# Antibody Fv variants against a right-handed beta helix protein

The target is a right-handed beta helix domain-containing protein from Microcoleaceae, possibly a single domain of it.

Target sequence: MDGEGILMQECCGGTTVKNVMIKNNQGNAYIGLYKVQEINHATIENNQILGSDIFVMADTNNQPYRMNQVKIINNQVSGNILAKASLGGQGNEISGNRGNQGGKLEYSCSIEVNNNSGFNTQPCFPLR

Starting Fv, with the heavy chain (HC) and light chain (LC) each numbered sequentially: VH: QVQLQQSGPELVRPGVSVKISCKGSGYTFTDYAMHWVKQSHAESLEWIGVIDPDDGDTNYNQKFKDKATMTVDISSSTAYLELARLTSEDSAIYYCARGFENEDFLEYWGQGTLVTVSS VL: DIVMTQTPKFLLVSAGDKVTITCKASQSVSFYLTWYQQKPGQSPKLLIYYFFDRLTGVPDRFTGSGYGTDFTFTISTVQAEDLAVYFCQQSNSKPLTFGGGTKVEIK

Co-folded model of the target and the binder:
Amino acid sequence: MDGEGILMQECCGGTTVKNVMIKNNQGNAYIGLYKVQEINHATIENNQILGSDIFVMADTNNQPYRMNQVKIINNQVSGNILAKASLGGQGNEISGNRGNQGGKLEYSCSIEVNNNSGFNTQPCFPLR
Amino acid sequence: QVQLQQSGPELVRPGVSVKISCKGSGYTFTDYAMHWVKQSHAESLEWIGVIDPDDGDTNYNQKFKDKATMTVDISSSTAYLELARLTSEDSAIYYCARGFENEDFLEYWGQGTLVTVSS
Amino acid sequence: DIVMTQTPKFLLVSAGDKVTITCKASQSVSFYLTWYQQKPGQSPKLLIYYFFDRLTGVPDRFTGSGYGTDFTFTISTVQAEDLAVYFCQQSNSKPLTFGGGTKVEIK
């Protein structure tokens, strides 16, 4: 448990990520999806991430991309939460997450954000 | 195209103050924060601070809070760095730099202003 | 303040060699790490920023990797024009801090 976590996909271009579920985990490694072309249906729910971040980023190499049906819900995260897709998308949500005032919450303006606490909230990223 | 043009080199005696200018062109000056960076030698970069030209809000590296004063003149699209009571330890190249969009990584840099403090 | 420790301080390499530069943060900076190149007599130039994205026009031989406290910058096949000092910089928290630089020379 200590020093272990879920490292999701590090991908260098050309990949669409589909149907990812990361639920009910505990650890200190980050949970992340990044450097992919598109993200369609990813749920990160009820995880305890101590000393690390959650991030979901569709954009890569300054190329804007879309995400759809991405849910980051009910996690306990001592680090940052970042969700970015400069072309926007539908059905995306960051809700019910709890921090410890040590991390930032950053997100694209197209994402629905509700009932998160314990983060240093930033202005959302406008669509491109 | 974005350009940051700095004032020329300064050779001054200890105890004098200097004011360095950085004129921004090719973009809307008030939309981006301006950073200042000191380079004492080839392998020593230090962040001095950042100023938001829209409201003049500043954030200083504590190390430079009593040495440096950042200001802007929106009408001329120019940022200024004033260095007070110079000593030989202030001899360096000083850069202005603008972030990419609203981020704190520095995409555009001025050409640098050499300040030499000699007795 | 977050201290960025950069190694090595100096590399002498041949054209075509792989260059690897390491940057270690005194505390986590997540992915908020940037790499700059400074050629002799020039201002620093941004190469790689957050999540190791390359700025437009930067060749793909320049790459970055890492997370948290341990970061790596690589030039896969160094060319003569890559002679420069390379710096990492964190922007997870203010004050922004730079690594001590790595001078790369081509023999």

All structures here are computed rather than measured, so every effect on binding is a prediction.

## Variant 1: LC S30H

LC S30H is less likely to bind than the starting design, by the model. In CDR-L1 of the parent, the serine hydrogen-bonds to target D53. Histidine may be too bulky for that role, but the variant has no reliable pose in which to check. The starting design remains the parent.

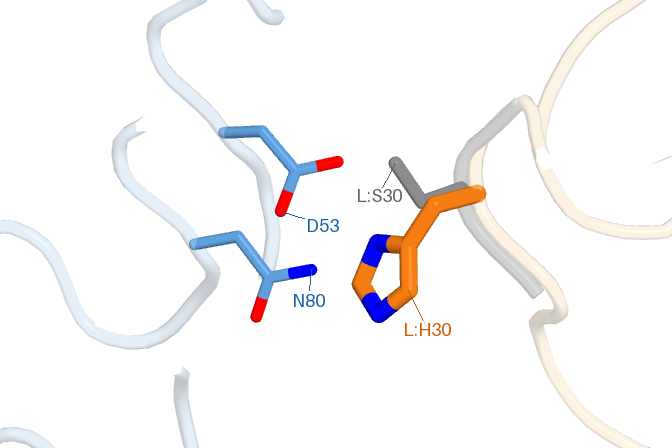
LC S30H beside target D53 and N80, with the old side chain in gray, the new one in orange and target residues in blue. Only one of the repeated predictions is pictured each time, with dashes for its possible hydrogen bonds; a bond that most other predictions lack is treated as absent in the text.

## Variant 2: LC S30G and Y32V

Together, LC S30G and Y32V give weaker predicted binding. The parent's S30 hydrogen-bonds to target D53, while its Y32 lies against target K104 and hydrogen-bonds to E106. Neither glycine nor valine has a hydroxyl to offer these carboxylates. The model cannot place this variant with confidence, and the loss cannot be assigned to either mutation. Both are dropped.

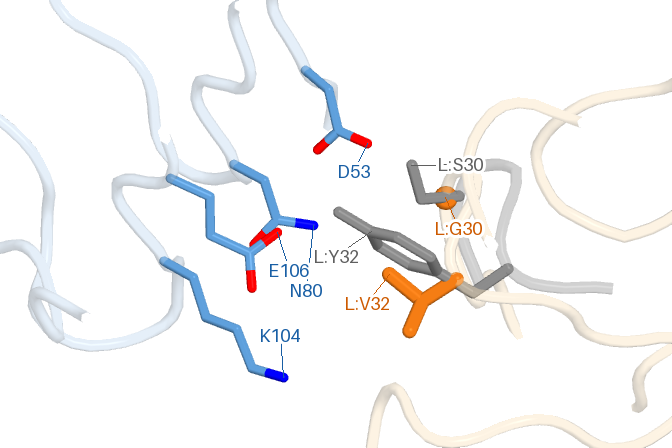
LC S30G and Y32V with target D53, N80, K104 and E106.

## Variant 3: LC S30T

LC S30T is predicted to destabilize the complex. Threonine keeps a hydroxyl like the one serine presents to target D53, but its added methyl group may hinder the approach. With no dependable pose, this is only an inference. Serine stays.

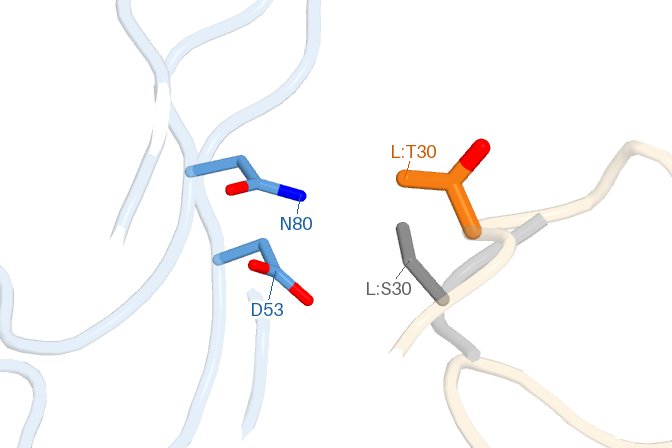
LC S30T near target D53 and N80.

## Variant 4: HC E103R

With HC E103R, predicted binding is much stronger. The CDR-H3 glutamate only grazes target F125. Arginine forms a salt bridge with target E106, hydrogen-bonds to the backbone of P123 and packs against F125. A long, positive side chain seems to suit a site that combines an acid, an accessible backbone and an aromatic ring. Elsewhere, the LC S91 backbone gains a hydrogen bond to target K104, and LC N92 gains one to target N80. This variant becomes the parent.

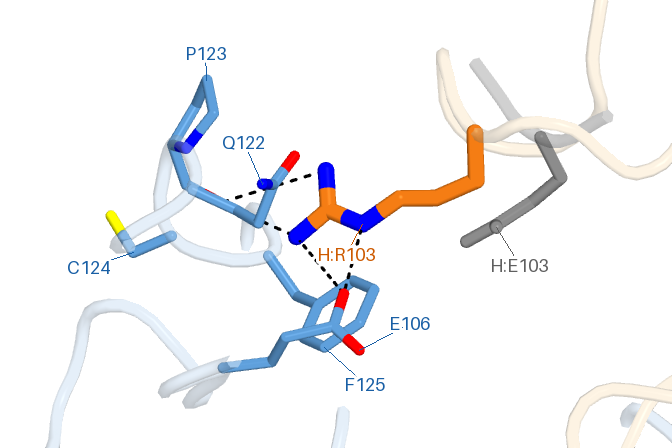
HC E103R with target E106, Q122, P123, C124 and F125.

## Variant 5: LC S30T

On the parent carrying HC R103, LC S30T makes the Fv less likely to bind, by the model. Serine's hydrogen bond to target D53 gives way to glancing contact with D53, N80 and L82, and the pose shifts. LC Y32 and F51 gain packing on target L82 and K84, respectively, and LC Y49 hydrogen-bonds to target R128. However, HC E101 loses its salt bridges to target K84 and R128, and LC F31 leaves target Y30. The branched side chain appears to unsettle the interface well beyond its own site, and it is not kept.

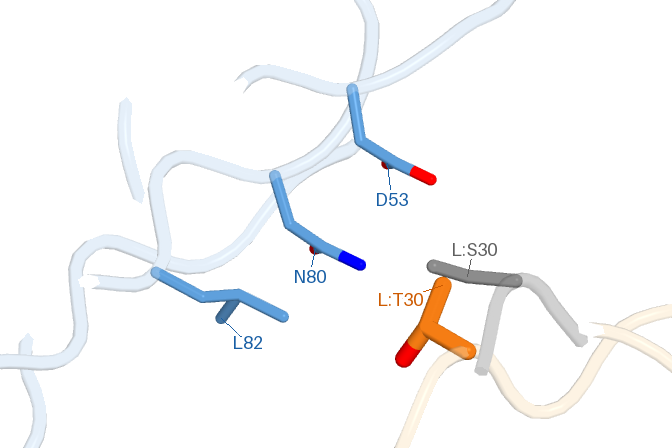
LC S30T beside target D53, N80 and L82.

## Variant 6: HC F100E and R103E

The pair HC F100E and R103E is predicted to destabilize the complex severely. In the parent's CDR-H3, F100 rests on target N62, and R103 engages target E106, P123 and F125. The mutations remove an aromatic ring and put an acid back near E106, and no trustworthy pose emerges. Variant 4 suggests that losing the arginine is costly in itself, while the share due to F100E is unknown. The parent is unchanged.

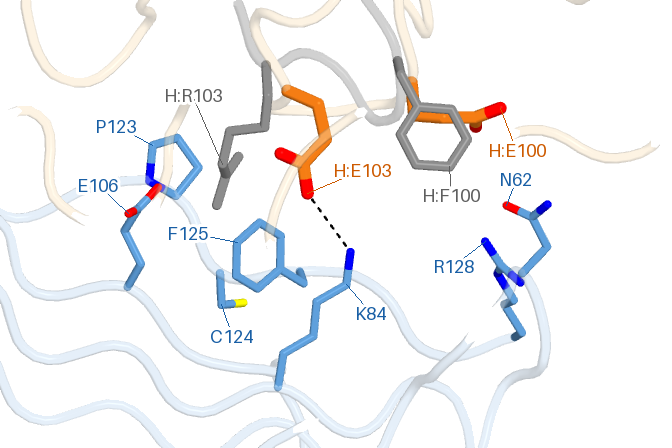
HC F100E and R103E with target N62, K84, E106, P123, F125 and R128.

## Variant 7: LC D53L

LC D53L is predicted to stabilize the complex. The CDR-L2 aspartate packs against target T60 and N61 and hydrogen-bonds to the N61 backbone, whereas leucine keeps only the T60 packing. Meanwhile, LC F31 trades target Y30 for D53, N80 and L82, LC Y32 loses its packing on target K104, and LC F51 leaves target M57.

The local contacts alone do not explain the gain. A nonpolar side chain may be cheaper to bury near target M57 and the acidic D59, or may let the light chain settle better on the strands. L53 joins HC R103 in the new parent.

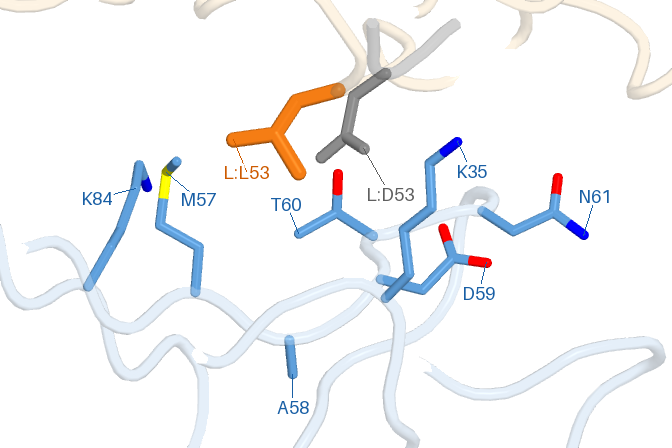
LC D53L with target K35, M57, D59, T60, N61 and K84.

## Variant 8: LC Y50K

Predicted binding is far weaker with LC Y50K. This CDR-L2 tyrosine spans target M57, L82, K84 and F125 and hydrogen-bonds to E106. Lysine retains only the L82 contact, with no salt bridge to E106, and a new hydrogen bond from the LC R54 backbone to target N61 does not compensate. The site seems to need a broad ring with a polar tip, and a positive charge may also sit poorly near target K84. Tyrosine is retained.

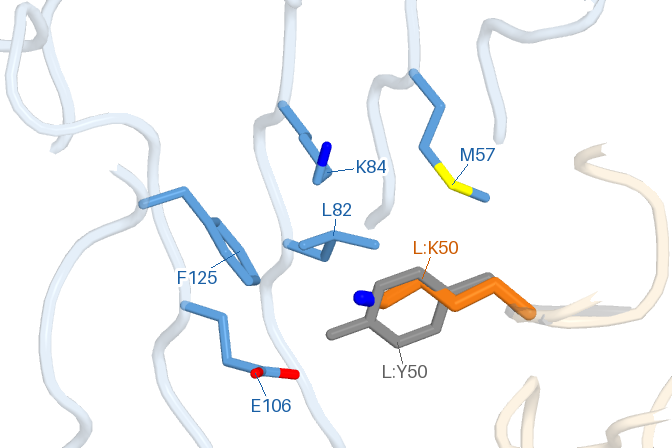
LC Y50K among target M57, L82, K84, E106 and F125.

## Variant 9: HC E101Y

HC E101Y leaves predicted binding about the same. The CDR-H3 glutamate packs on target F125, and tyrosine extends that contact to P126. The extra packing may be offset by giving up a negative charge near target R128. The parent keeps E101.

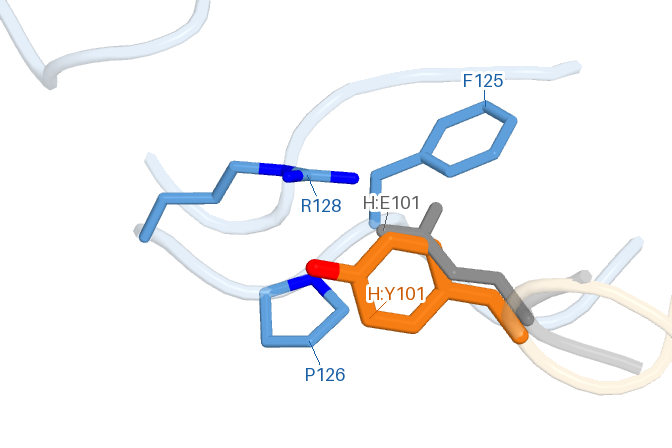
HC E101Y near target F125, P126 and R128.

## Variant 10: LC F51M and F52W

LC F51M with F52W is more likely to bind than the parent, by the model. In CDR-L2, methionine lies against target Y34 and F55, as phenylalanine did. Tryptophan preserves the packing on target Y34, K35 and M57 and also reaches T60. Around them, LC Y49 gains contact with target K84, LC L53 with target M57, and LC T56 hydrogen-bonds to target N62, while LC R54 leaves target N61.

A larger ring beside a more flexible neighbor may fit this surface more closely, although neither mutation can be credited alone. Both pass into the new parent.

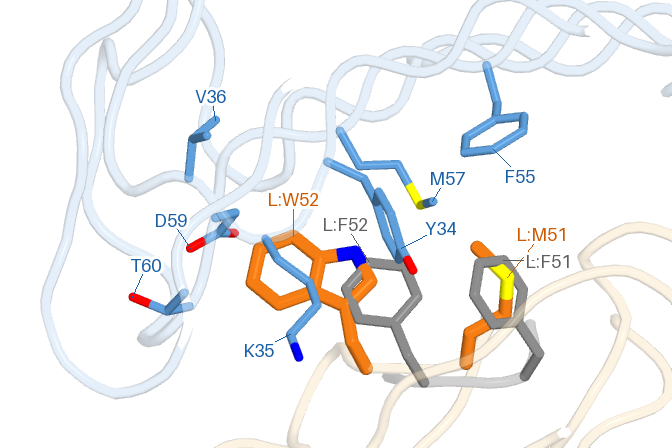
LC F51M and F52W with target Y34, K35, F55, M57 and T60.

## Variant 11: HC D52Y

By the model, HC D52Y is about as likely to bind as the parent. Neither aspartate nor tyrosine at this CDR-H2 position makes lasting contact with the target, so the added ring appears to have nothing to pack against. The mutation is not adopted.

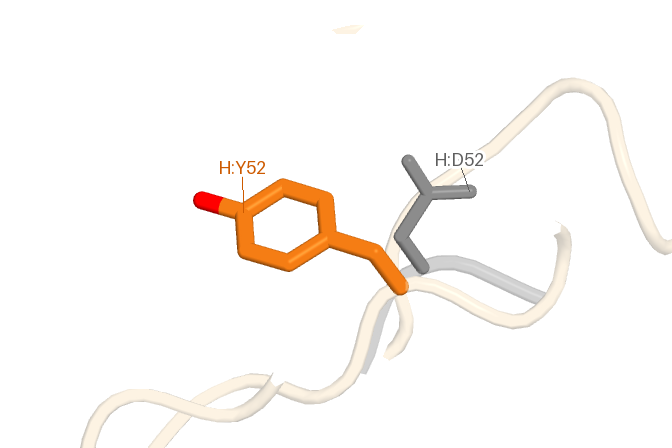
HC D52Y, with no target residue close enough to be drawn.

## Variant 12: HC Y108F

Predicted binding is essentially unchanged by HC Y108F. This CDR-H3 residue has no persistent target contact with or without its hydroxyl, which probably explains why removing the group matters little. The parent stays as it is.

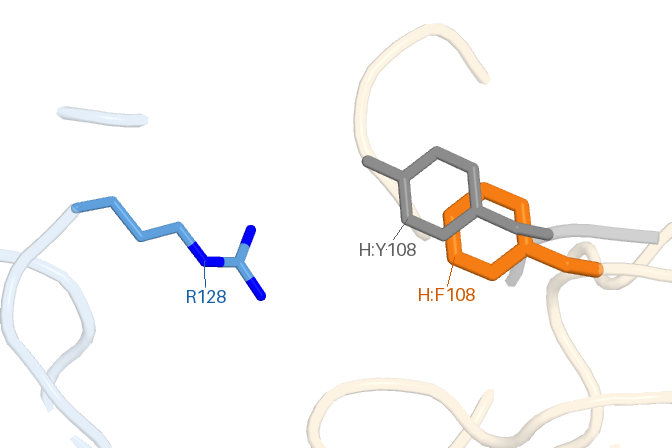
HC Y108F and target R128.

## Variant 13: LC Y32P and W52F

Combining LC Y32P and W52F is predicted to destabilize the complex greatly. In CDR-L1, Y32 packs against target E106 and hydrogen-bonds to it, while proline holds no stable contact and may also distort the loop. In CDR-L2, phenylalanine keeps target Y34, K35 and M57 but falls short of T60. LC L53 also loses target M57, as LC R54 regains target N61. Both mutations remove contacts, so their shares of the loss are unresolved. Neither is carried forward.

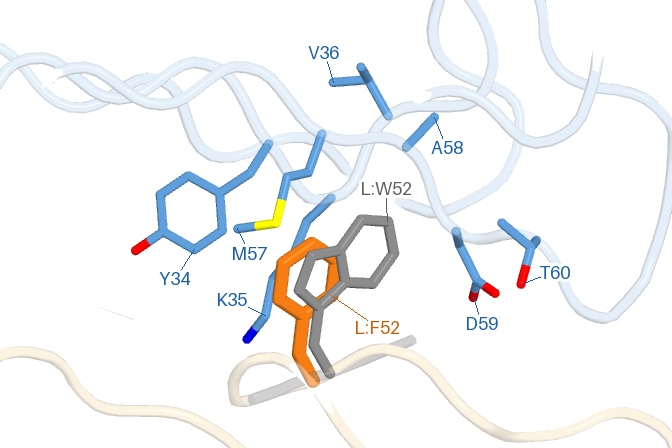
LC W52F with target Y34, K35, M57, D59 and T60.

## Variant 14: LC F31R

LC F31R is much less likely to bind, by the model. The CDR-L1 phenylalanine covers target D53, F55, N80 and L82 on the strands. Arginine instead packs on target Y34 and F55, without forming a salt bridge to D53. LC Y50 loses its hydrogen bond to target E106 and its packing on F125, and LC Y49 leaves target K84.

New contacts from LC Y32 to target N80, and from the LC S91 and N92 backbones to target K104, do not make up for this. The ring probably both covers a hydrophobic patch and helps hold CDR-L2 in register. F31 stays.

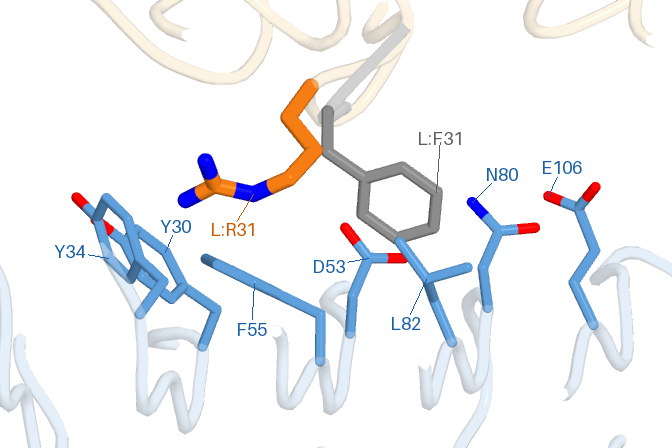
LC F31R with target Y34, D53, F55, N80 and L82.

## Variant 15: LC S30E

For LC S30E, predicted binding is weaker. In this parent, serine hydrogen-bonds to target D53 and N80. Glutamate keeps the bond to N80 but presses its negative charge against D53, which is likely repulsive. LC R54 gains a salt bridge to target D59, but LC Y32 loses its packing on target E106 and LC T56 its hydrogen bond to target N62. Like the earlier substitutions here, this suggests a site suited to a small, unbranched hydroxyl side chain. Serine is kept.

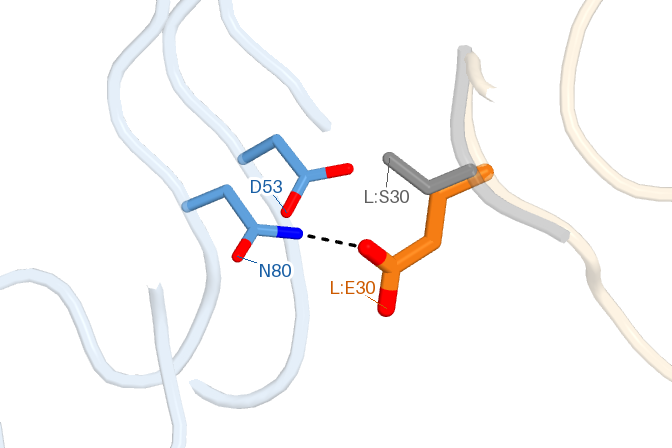
LC S30E beside target D53 and N80.

## Variant 16: LC W52F and L53D

Restoring the starting residues with LC W52F and L53D is predicted to destabilize the complex. Phenylalanine holds target Y34, K35 and M57 but touches D59 in place of T60. Aspartate gives up leucine's packing on target M57 and K84 for packing and hydrogen bonding with T60 and a salt bridge to K84. LC T56 loses its hydrogen bond to target N62.

The new polar contacts may not repay the lost nonpolar packing. That agrees with variant 7, although the two mutations are not separated here. The parent keeps W52 and L53.

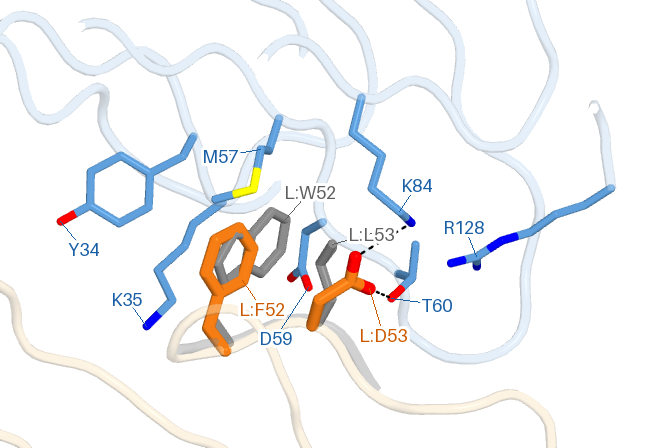
LC W52F and L53D with target Y34, K35, M57, D59, T60 and K84.

## Variant 17: LC R54K

LC R54K is predicted to leave the stability of the complex about the same. Arginine and lysine both just brush target T60, so this CDR-L2 position seems peripheral enough to accept either. R54 remains.

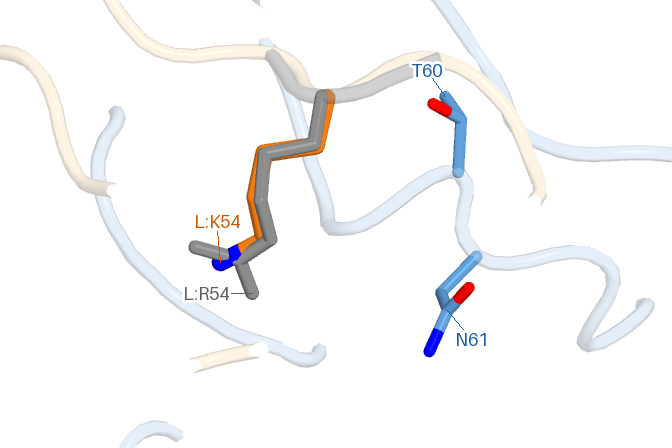
LC R54K near target T60 and N61.

## The final design

The best design overall is variant 10, carrying HC E103R and LC F51M, F52W and D53L. Its predicted binding is much stronger than that of the starting Fv, and its interface is modeled with confidence.

Final sequence: VH: QVQLQQSGPELVRPGVSVKISCKGSGYTFTDYAMHWVKQSHAESLEWIGVIDPDDGDTNYNQKFKDKATMTVDISSSTAYLELARLTSEDSAIYYCARGFENRDFLEYWGQGTLVTVSS VL: DIVMTQTPKFLLVSAGDKVTITCKASQSVSFYLTWYQQKPGQSPKLLIYYMWLRLTGVPDRFTGSGYGTDFTFTISTVQAEDLAVYFCQQSNSKPLTFGGGTKVEIK

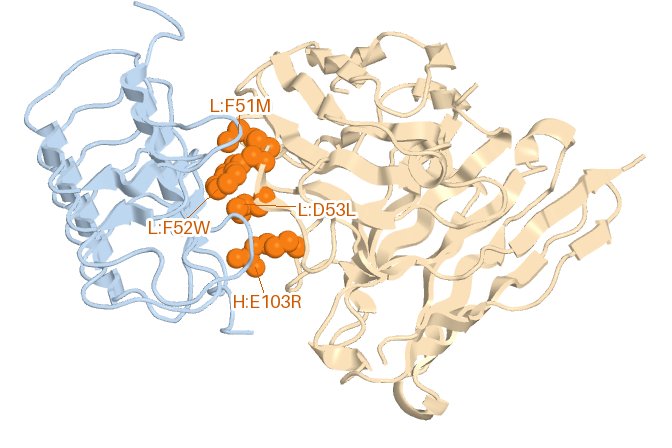
The final complex, with the target in pale blue, the binder in pale orange and side chains that differ from the start as orange spheres.

## What this target wants from a binder

The predictions favor aromatic cover for the target's strands, with LC F31 over target F55 and L82, and LC Y50 across target M57, L82, K84 and F125. Target E106 is the main polar anchor, served by a long, positive side chain at HC 103 and by tyrosines at LC 32 and 50. Target D53 and N80 suit a serine at LC 30.

Around target Y34, K35, M57 and T60, the model prefers nonpolar packing, with leucine at LC 53 and the methionine and tryptophan pair at LC 51 and 52. Framework residue LC Y67 adds packing on target Y30 and F55 and hydrogen bonds to S52 and D53, though it is never varied. HC 101 accepts glutamate or tyrosine, while the mutations tried at HC 52, HC 108 and LC 54 make little difference.

The predictions argue against larger or branched residues at LC 30, against acids facing target D53 or E106, and against trading the rings at LC 31 and 50 for positive side chains, even with a target carboxylate close by.